How does a protein grip a surface that is mostly at home in water? The site considered here, on an HTH dtxR-type domain-containing protein from Eubacteriales, mixes lysines, serines and amides with a few nonpolar side chains, spread over helices and loops. Every polar group that a binder covers gives up water and needs a partner in return. Our binder is a nanobody. All structures and binding outcomes below are predictions, with no affinity measurements behind them.

Target sequence: MELGKSKEDYLKAILILQKKIGNVHSVNVAEYMSVSKASVSVAVKQLRNKGYLVVDESGNLCFSQKGQKLASQVYERYDFLTKLFCQFGVPVEIARKDACLLEHDISNESFERLKCVFA

Starting nanobody: EVQLVESGGGLVQPGGSLRLSCAASGRTDIVDEMGWFRQAPGKGRELVASISLGGGSTYYPDSVEGRFTISRDNAKRMVYLQMNSLRAEDTAVYYCAAWDDDIDNIEDGYWGQGTQVTVSS

In silico complex, binder last:
Amino acid sequence: MELGKSKEDYLKAILILQKKIGNVHSVNVAEYMSVSKASVSVAVKQLRNKGYLVVDESGNLCFSQKGQKLASQVYERYDFLTKLFCQFGVPVEIARKDACLLEHDISNESFERLKCVFA
Amino acid sequence: EVQLVESGGGLVQPGGSLRLSCAASGRTDIVDEMGWFRQAPGKGRELVASISLGGGSTYYPDSVEGRFTISRDNAKRMVYLQMNSLRAEDTAVYYCAAWDDDIDNIEDGYWGQGTQVTVSS
């Protein structure tokens, strides 16, 4: 994974929003991530340039194949770690926050070992 | 650690042109992109042009496409915004900004003080 934490967070947010509302626009991302519309504009431009996103004629944010794969990988880590923390009794809001922090920093080796033990 | 100084703003008639300049100094090796944002009264900042410092690729939103051109002078560490066919809607404070590729919130990047552009008949 050669995309940075910030852009991975944007891909994850877009994926989550697609699951919730279907058609995702930049304003939805800005609200979800609590960032300015200017911040979303910069991020979307960068993700398009790197081949992760496409914006259709209606302004919908859509993944390329490369973008879908990475967004799904980041989401898998987030979802698994959130559920794991909840199993240990961590309140869900704290579990989500901590999972978001860990998903970019944990090595693939450690993540896979956690999945083997606790899946 | 990156300092940005804008110049070139002013009052112009509709259909006119202005060229904005941004002088960058300091640790410019820590940023990957530069660009221009504008903020009209009562609105948030809007990206109007950006340029990659590595490859030189440019970006423009539809609202300014074909009218605005961003360019850079590597030797002088200058970034320019050529604004043509100006309209009243282009009236705003224009800011030069610089940021790295992994920035979360563009407001945490490096910003100039802003230069006023007023398009008035």

Each step makes substitutions in the nanobody and is judged against the best design so far.

Problem: What does Glu33Asp/Trp99Glu/Asn105Asp, in CDR1 and CDR3, do to the starting design?

Solution: Predicted binding is greatly reduced, and we keep the original. There, Glu33 forms a salt bridge with target Lys45 and a hydrogen bond with Gln46, Trp99 rests on target Val42, and Asn105 hydrogen-bonds to target Ser39. The variant cannot be placed reliably, and no single substitution can be blamed.

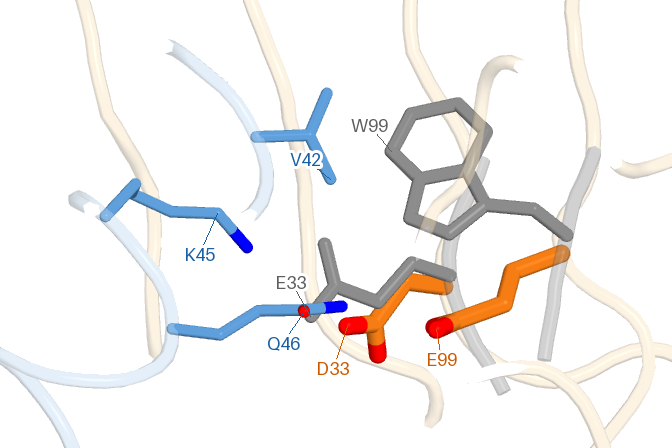
Glu33Asp/Trp99Glu overlaid on the earlier pose near target Val42, Lys45 and Gln46, with old side chains gray, new ones orange and target residues blue. These views use one predicted model apiece and draw its polar contacts as dashes; a bond that most other predictions lack is treated as absent in the text.

Problem: What follows from Ser52Glu in CDR2?

Solution: Predicted binding is improved, and Glu52 is carried forward. Serine has no lasting partner, while glutamate just grazes target Asn49. That contact explains little, though a negative charge plausibly suits a lysine-rich surface.

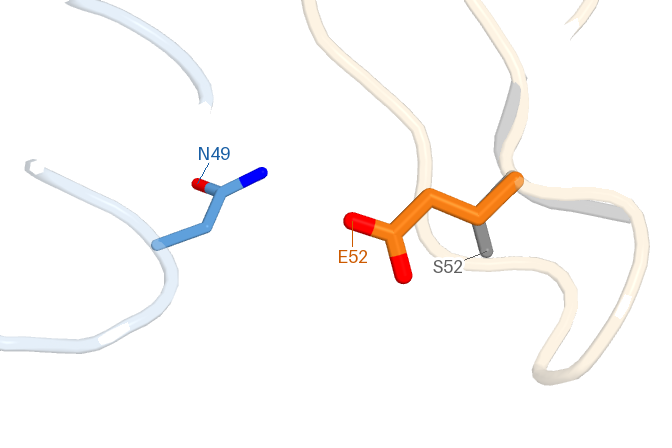
Ser52Glu beside target Asn49.

Problem: How does Glu33Thr/Trp99Met/Asp104Asn, in CDR1 and CDR3, fare?

Solution: It scores above the best design so far, and all three substitutions stay. Thr33 gives up the salt bridge but still hydrogen-bonds to target Gln46, and Met99 only brushes target Val42. Asn104 keeps the hydrogen bonds with target Ser6 and Tyr10 and now lies against Ser6, Tyr10 and Met33. A neutral amide may sit more comfortably than an acid near target Asp9.

The nanobody also shifts: its Asp32 pairs with target Lys7, and its Leu47 and Ser50 meet target Ala38 and Val42, while some framework and CDR3 contacts lapse. The credit belongs to the set.

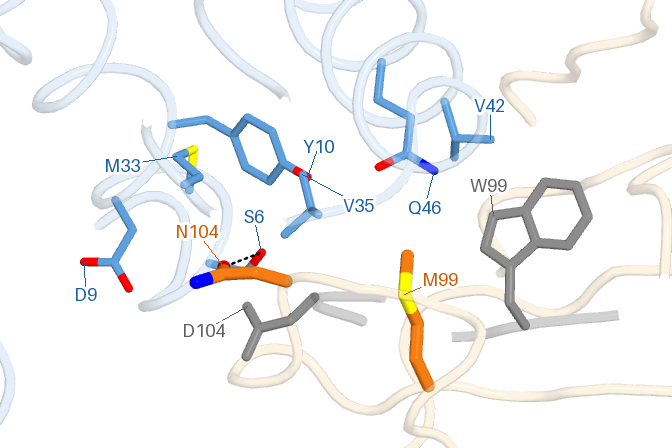
Asp104Asn/Trp99Met with target Ser6, Asp9, Tyr10, Met33 and Val42.

Problem: Suppose CDR3 takes Asp102Gln/Asn104Tyr/Glu107Gln. What then?

Solution: The trio is predicted to diminish binding sharply. Gln102 still leans on target Lys5, and Tyr104 trades a hydrogen bond with target Ser6 for one with Asp9. Gln107 loses both of glutamate's hydrogen bonds, to target Ser36 and Ser39, which makes it a suspect.

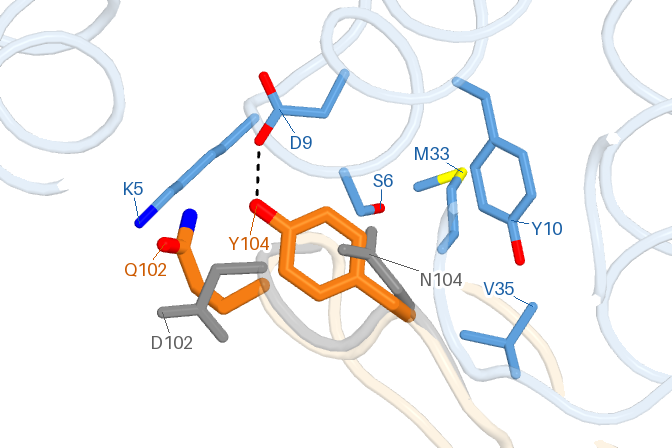
Asn104Tyr/Asp102Gln with target Lys5, Ser6, Asp9 and Tyr10.

Problem: What about Glu107Asp alone, the same charge on a shorter side chain?

Solution: It scores far below the best design so far and yields no trustworthy pose. In this design, aspartate may lack the reach that lets glutamate bond to target Ser36 and Ser39.

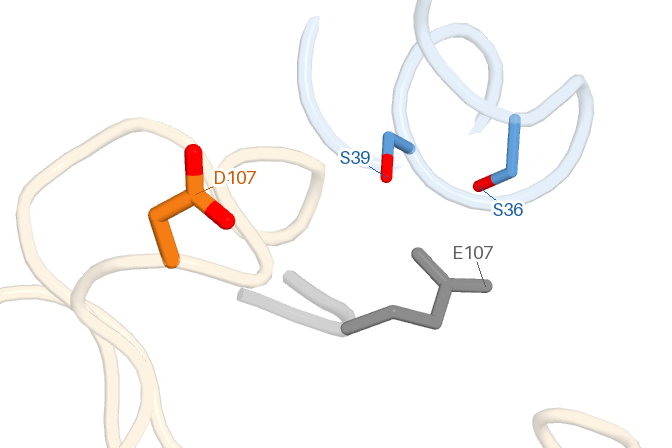
Glu107Asp overlaid on the earlier pose, by target Ser36 and Ser39.

Problem: And the same shortening in CDR2, Glu52Asp?

Solution: Predicted binding is strongly reduced. By now Glu52 lies against target Gln46 and forms a salt bridge with Lys50, and aspartate does both too. Local contacts therefore do not explain the drop, although elsewhere the nanobody's Glu107 loses its bond to target Ser39.

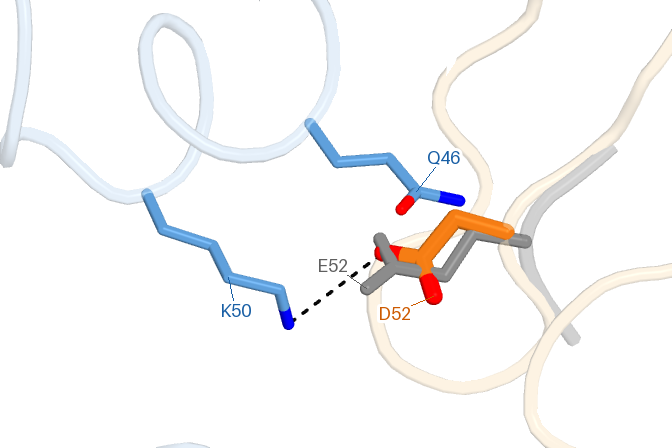
Glu52Asp with target Gln46 and Lys50.

Problem: What if CDR3 keeps a side chain's length but drops its charge, with Glu107Gln?

Solution: This is predicted to diminish binding greatly, and the complex becomes uncertain. A carboxylate offers two accepting oxygens to target Ser36 and Ser39, an amide only one. At this stage, position 107 seems to need both reach and an acid.

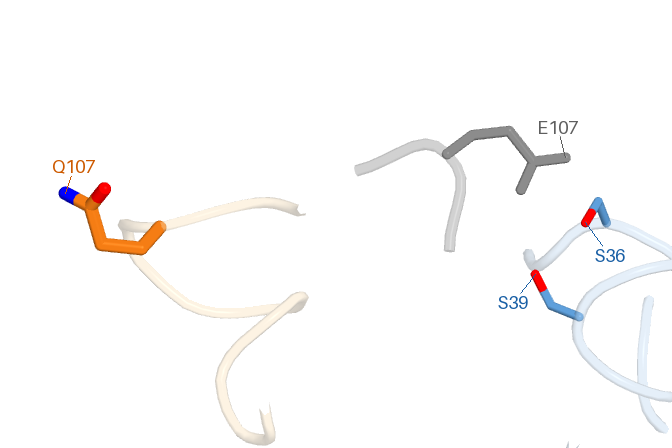
Glu107Gln superimposed on the earlier pose, by target Ser36 and Ser39.

Problem: Where does Ser57Val/Tyr59Phe/Glu107Asp, spanning CDR2 and CDR3, land?

Solution: It scores far below the best design so far, with no dependable placement. Valine removes the hydroxyl with which Ser57 can bond to target Asn49, and phenylalanine trims the residue resting on target Ser41. Since Glu107Asp alone is already costly here, we learn little about either.

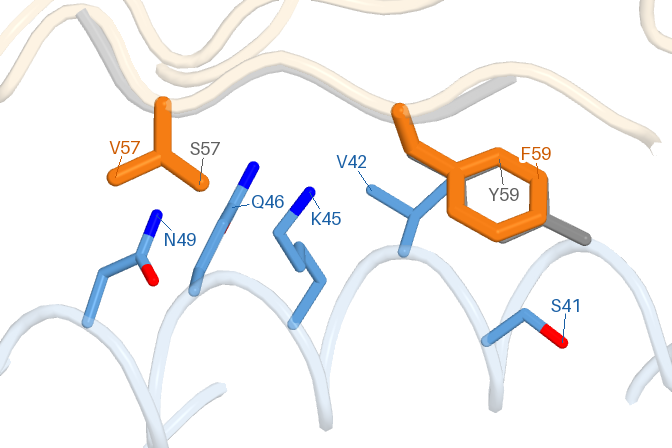
Tyr59Phe/Ser57Val laid onto the earlier pose, near target Ser41, Gln46 and Asn49.

Problem: What do you expect of Ser57Asn/Asn104Arg/Glu107Thr, in the same loops?

Solution: Predicted binding is much reduced, and no convincing pose emerges. The original residues all make hydrogen bonds: Ser57 to target Asn49, Asn104 to target Ser6 and Tyr10, and Glu107 to target Ser36 and Ser39. Arginine may be too bulky, but its effect is not isolated.

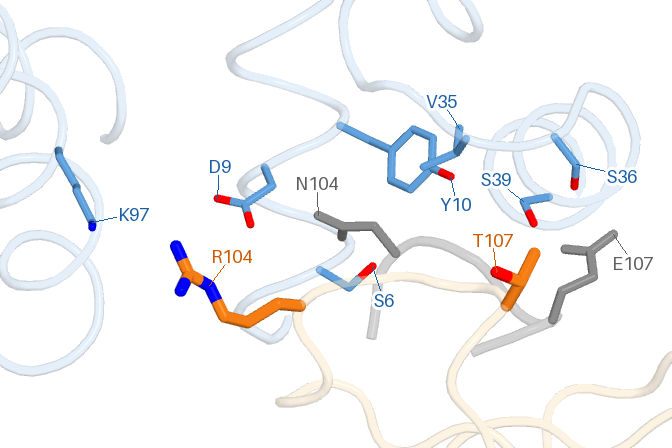
Asn104Arg/Glu107Thr laid onto the earlier pose, near target Ser6, Tyr10, Ser36 and Ser39.

Problem: What do you expect of Gly55Asp/Asp102Thr/Glu107Asp, again in CDR2 and CDR3?

Solution: It is predicted to boost binding and becomes the best design so far. Asp55 forms a salt bridge with target Lys50 where glycine had no steady partner, and the nanobody's Glu52 gains one with target Lys7. Thr102 stays against target Lys5. Asp107 only skims target Ser36, and the nanobody's Asn105 loses a hydrogen bond to that serine.

A substitution that is harmful alone thus travels in a favorable set. Perhaps the new salt bridges make the serine contacts less necessary.

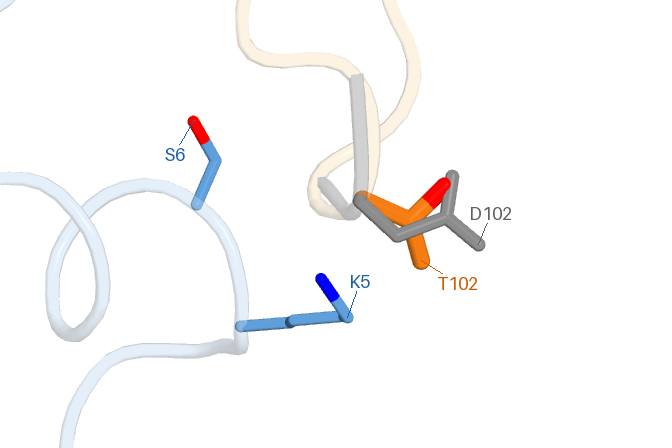
Asp102Thr beside target Lys5 and Ser6.

Problem: How does CDR3 respond to Asn104His/Asn105Tyr/Ile106Tyr?

Solution: Predicted binding is greatly reduced, leaving the pose in doubt. Asn104 hydrogen-bonds to target Ser6, Asp9 and Tyr10, Asn105 to target Ser39 and the Ser36 backbone, and Ile106 makes a backbone hydrogen bond with target Ser39. Three rings probably crowd this close polar network.

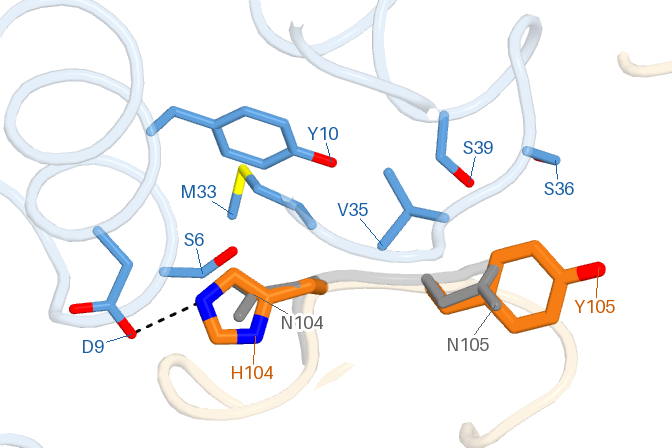
Asn104His/Asn105Tyr with target Ser6, Asp9, Tyr10, Ser36 and Ser39.

Problem: What does Thr33Pro do in CDR1?

Solution: It scores far below the best design so far. Proline touches target Gln46 but cannot replace threonine's hydrogen bond. Both salt bridges to target Lys7 also disappear, as does the contact of the nanobody's Ser50 with target Val42, suggesting that Thr33 helps position its surroundings.

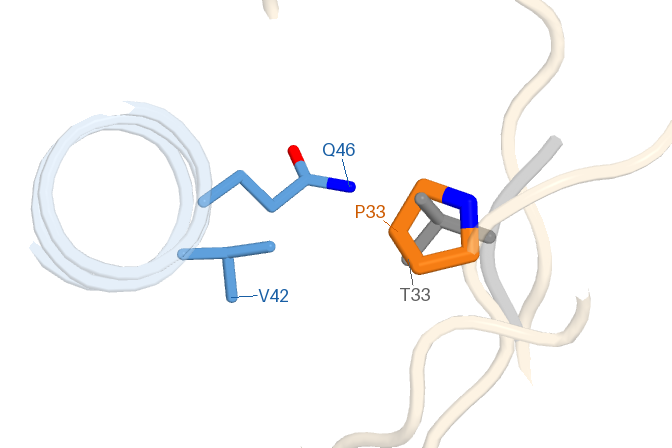
Thr33Pro with target Val42 and Gln46.

Problem: Asn105Ser exchanges one small polar CDR3 residue for another. With what result?

Solution: Predicted binding is sharply reduced. Serine still rests on target Val35 but misses the hydrogen bonds to Ser39 and the Ser36 backbone, and framework Phe37 leaves target Ala38. Polarity alone seems insufficient without the amide's reach and geometry.

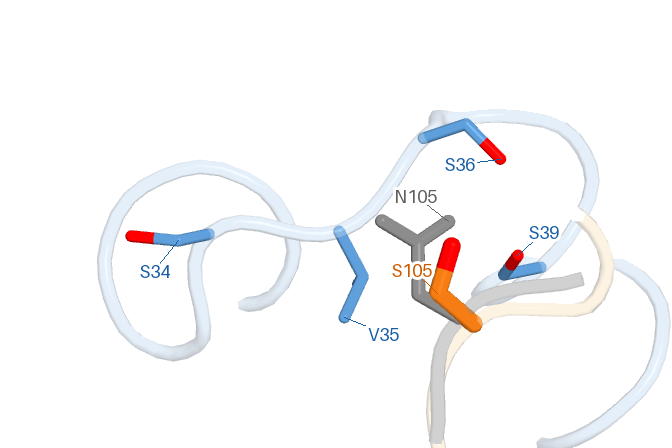
Asn105Ser with target Ser34, Val35, Ser36 and Ser39.

Problem: Back in CDR1, what happens with Thr33Gly?

Solution: It is predicted to diminish binding greatly. Glycine makes no lasting contact, and the nanobody's Asp32 and Phe37 lose target Lys7 and Ala38, respectively. Rigid proline and flexible glycine both lack the hydrogen bond to target Gln46, which points to that bond as the common cause.

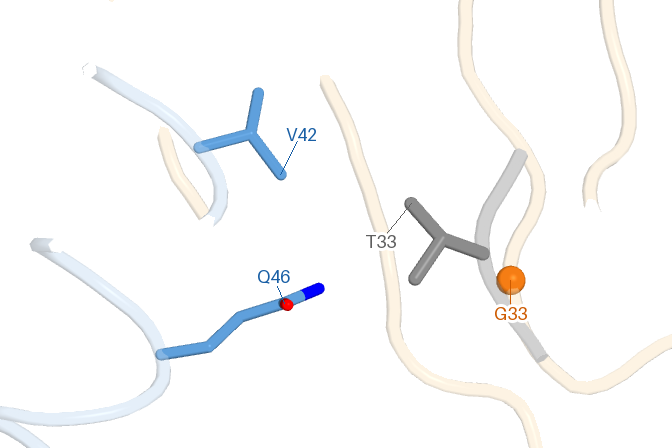
Thr33Gly with target Val42 and Gln46.

Problem: How does an aromatic ring in CDR2, Ser50Phe, compare?

Solution: It scores below the best design so far. Like serine, phenylalanine lies against target Val42. Some new contacts appear, but framework Phe37 and Leu47 both leave target Ala38, and the nanobody's Asp32 parts from target Lys7. The ring may displace more than it adds.

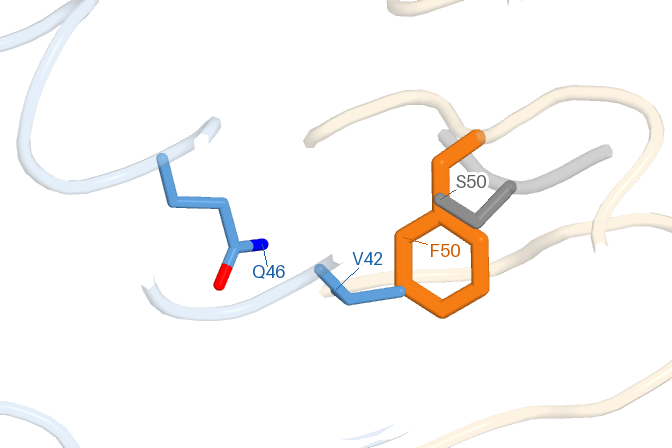
Ser50Phe with target Val42 and Gln46.

Problem: What comes of Glu52Leu in CDR2?

Solution: Predicted binding is heavily reduced, with no reliable arrangement of the two proteins. Glu52 now bridges target Lys7 and Lys50 while lying against Gln46. Leucine can pair with neither charge, a likely reason for the loss.

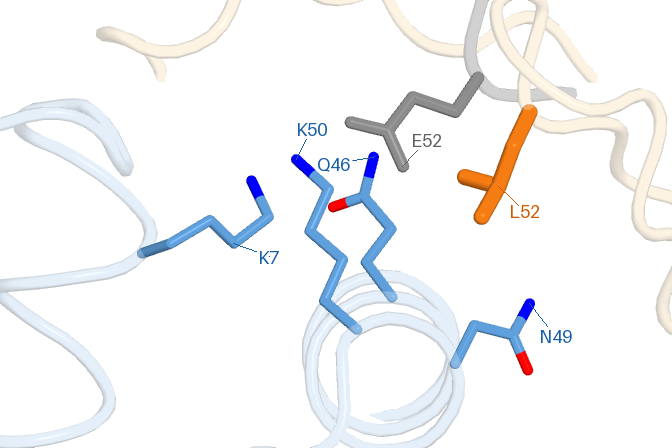
Glu52Leu among target Lys7, Gln46, Asn49 and Lys50.

Problem: What does Ser57Asn in CDR2 do on its own?

Solution: Predicted binding is essentially unchanged, so Ser57 stays. Asparagine keeps the contact with target Asn49 and adds a hydrogen bond to Lys45, while the nanobody's Asp55 gains one to target Asn49. Such bonds may merely repay the cost of displacing water.

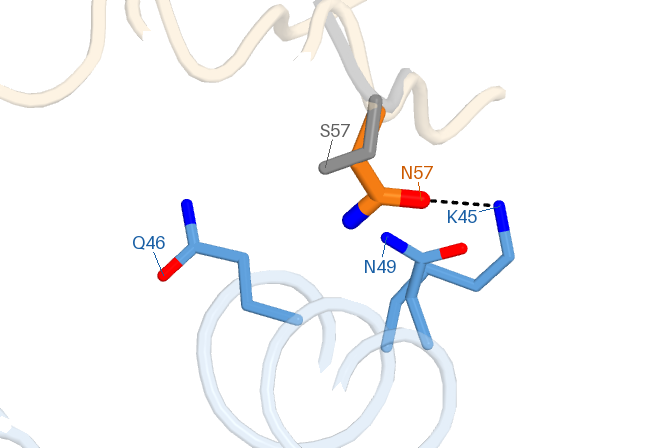
Ser57Asn with target Lys45, Gln46 and Asn49.

Problem: How does Glu52Asp fare in the present design?

Solution: It scores about level, and Glu52 is retained. Aspartate loses target Lys7 but keeps the Lys50 salt bridge and hydrogen-bonds to Gln46. The same substitution is very costly before Gly55Asp/Asp102Thr/Glu107Asp, so its effect depends on context; the second acid at target Lys50 may cushion it.

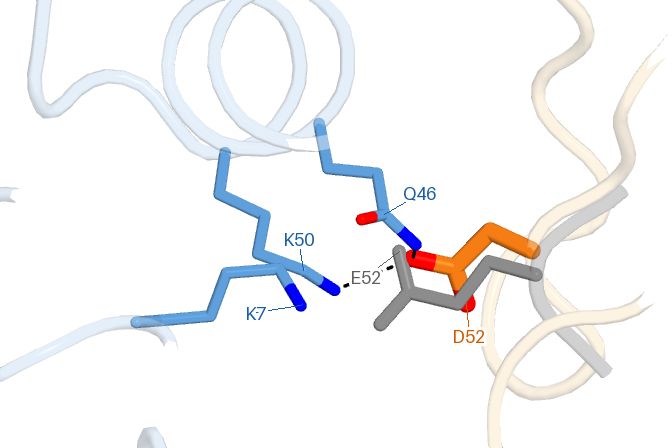
Glu52Asp with target Lys7, Gln46 and Lys50.

Problem: What about Asp32Ser/Ser50Asn/Thr102Asp, one substitution in each CDR?

Solution: Predicted binding is greatly reduced, and the variant has no credible pose. It removes an acid paired with target Lys7, enlarges the residue against target Val42 and restores aspartate beside target Lys5. The missing charge at 32 is a plausible cause, but the three effects cannot be separated.

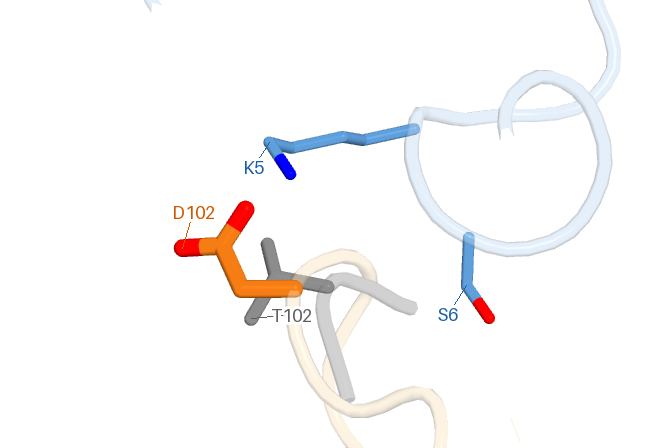
Thr102Asp beside target Lys5 and Ser6.

The best design overall carries Glu33Thr/Ser52Glu/Gly55Asp/Trp99Met/Asp102Thr/Asp104Asn/Glu107Asp. It scores far above the start, and its interface is predicted with confidence.

Final nanobody: EVQLVESGGGLVQPGGSLRLSCAASGRTDIVDTMGWFRQAPGKGRELVASIELGDGSTYYPDSVEGRFTISRDNAKRMVYLQMNSLRAEDTAVYYCAAMDDTINNIDDGYWGQGTQVTVSS

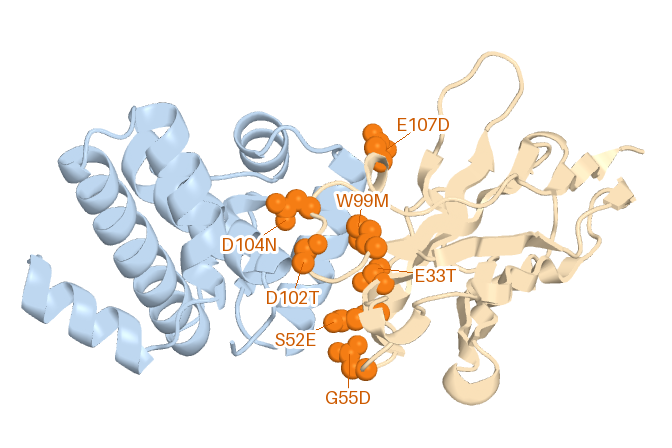
The final complex, with the target pale blue, the nanobody pale orange and the side chains that differ from the start as orange spheres.

What, then, does this target want? The predictions favor acids at nanobody positions 32, 52 and 55, facing target Lys7 and Lys50, and a hydrogen-bonding residue such as threonine at 33 for target Gln46. In CDR3 they favor compact amides: Asn104 against target Ser6, Asp9 and Tyr10, and Asn105 against target Val35, Ser36 and Ser39, flanked by backbone hydrogen bonds. A small residue at 50 suits target Val42, with framework Phe37 and Leu47 covering target Ala38.

They disfavor proline or glycine at 33, phenylalanine at 50, leucine at 52, serine at 105 and a run of rings from 104 to 106. The acids at 52 and 107 tolerate shortening only in some company, so judge each substitution within the design that will carry it.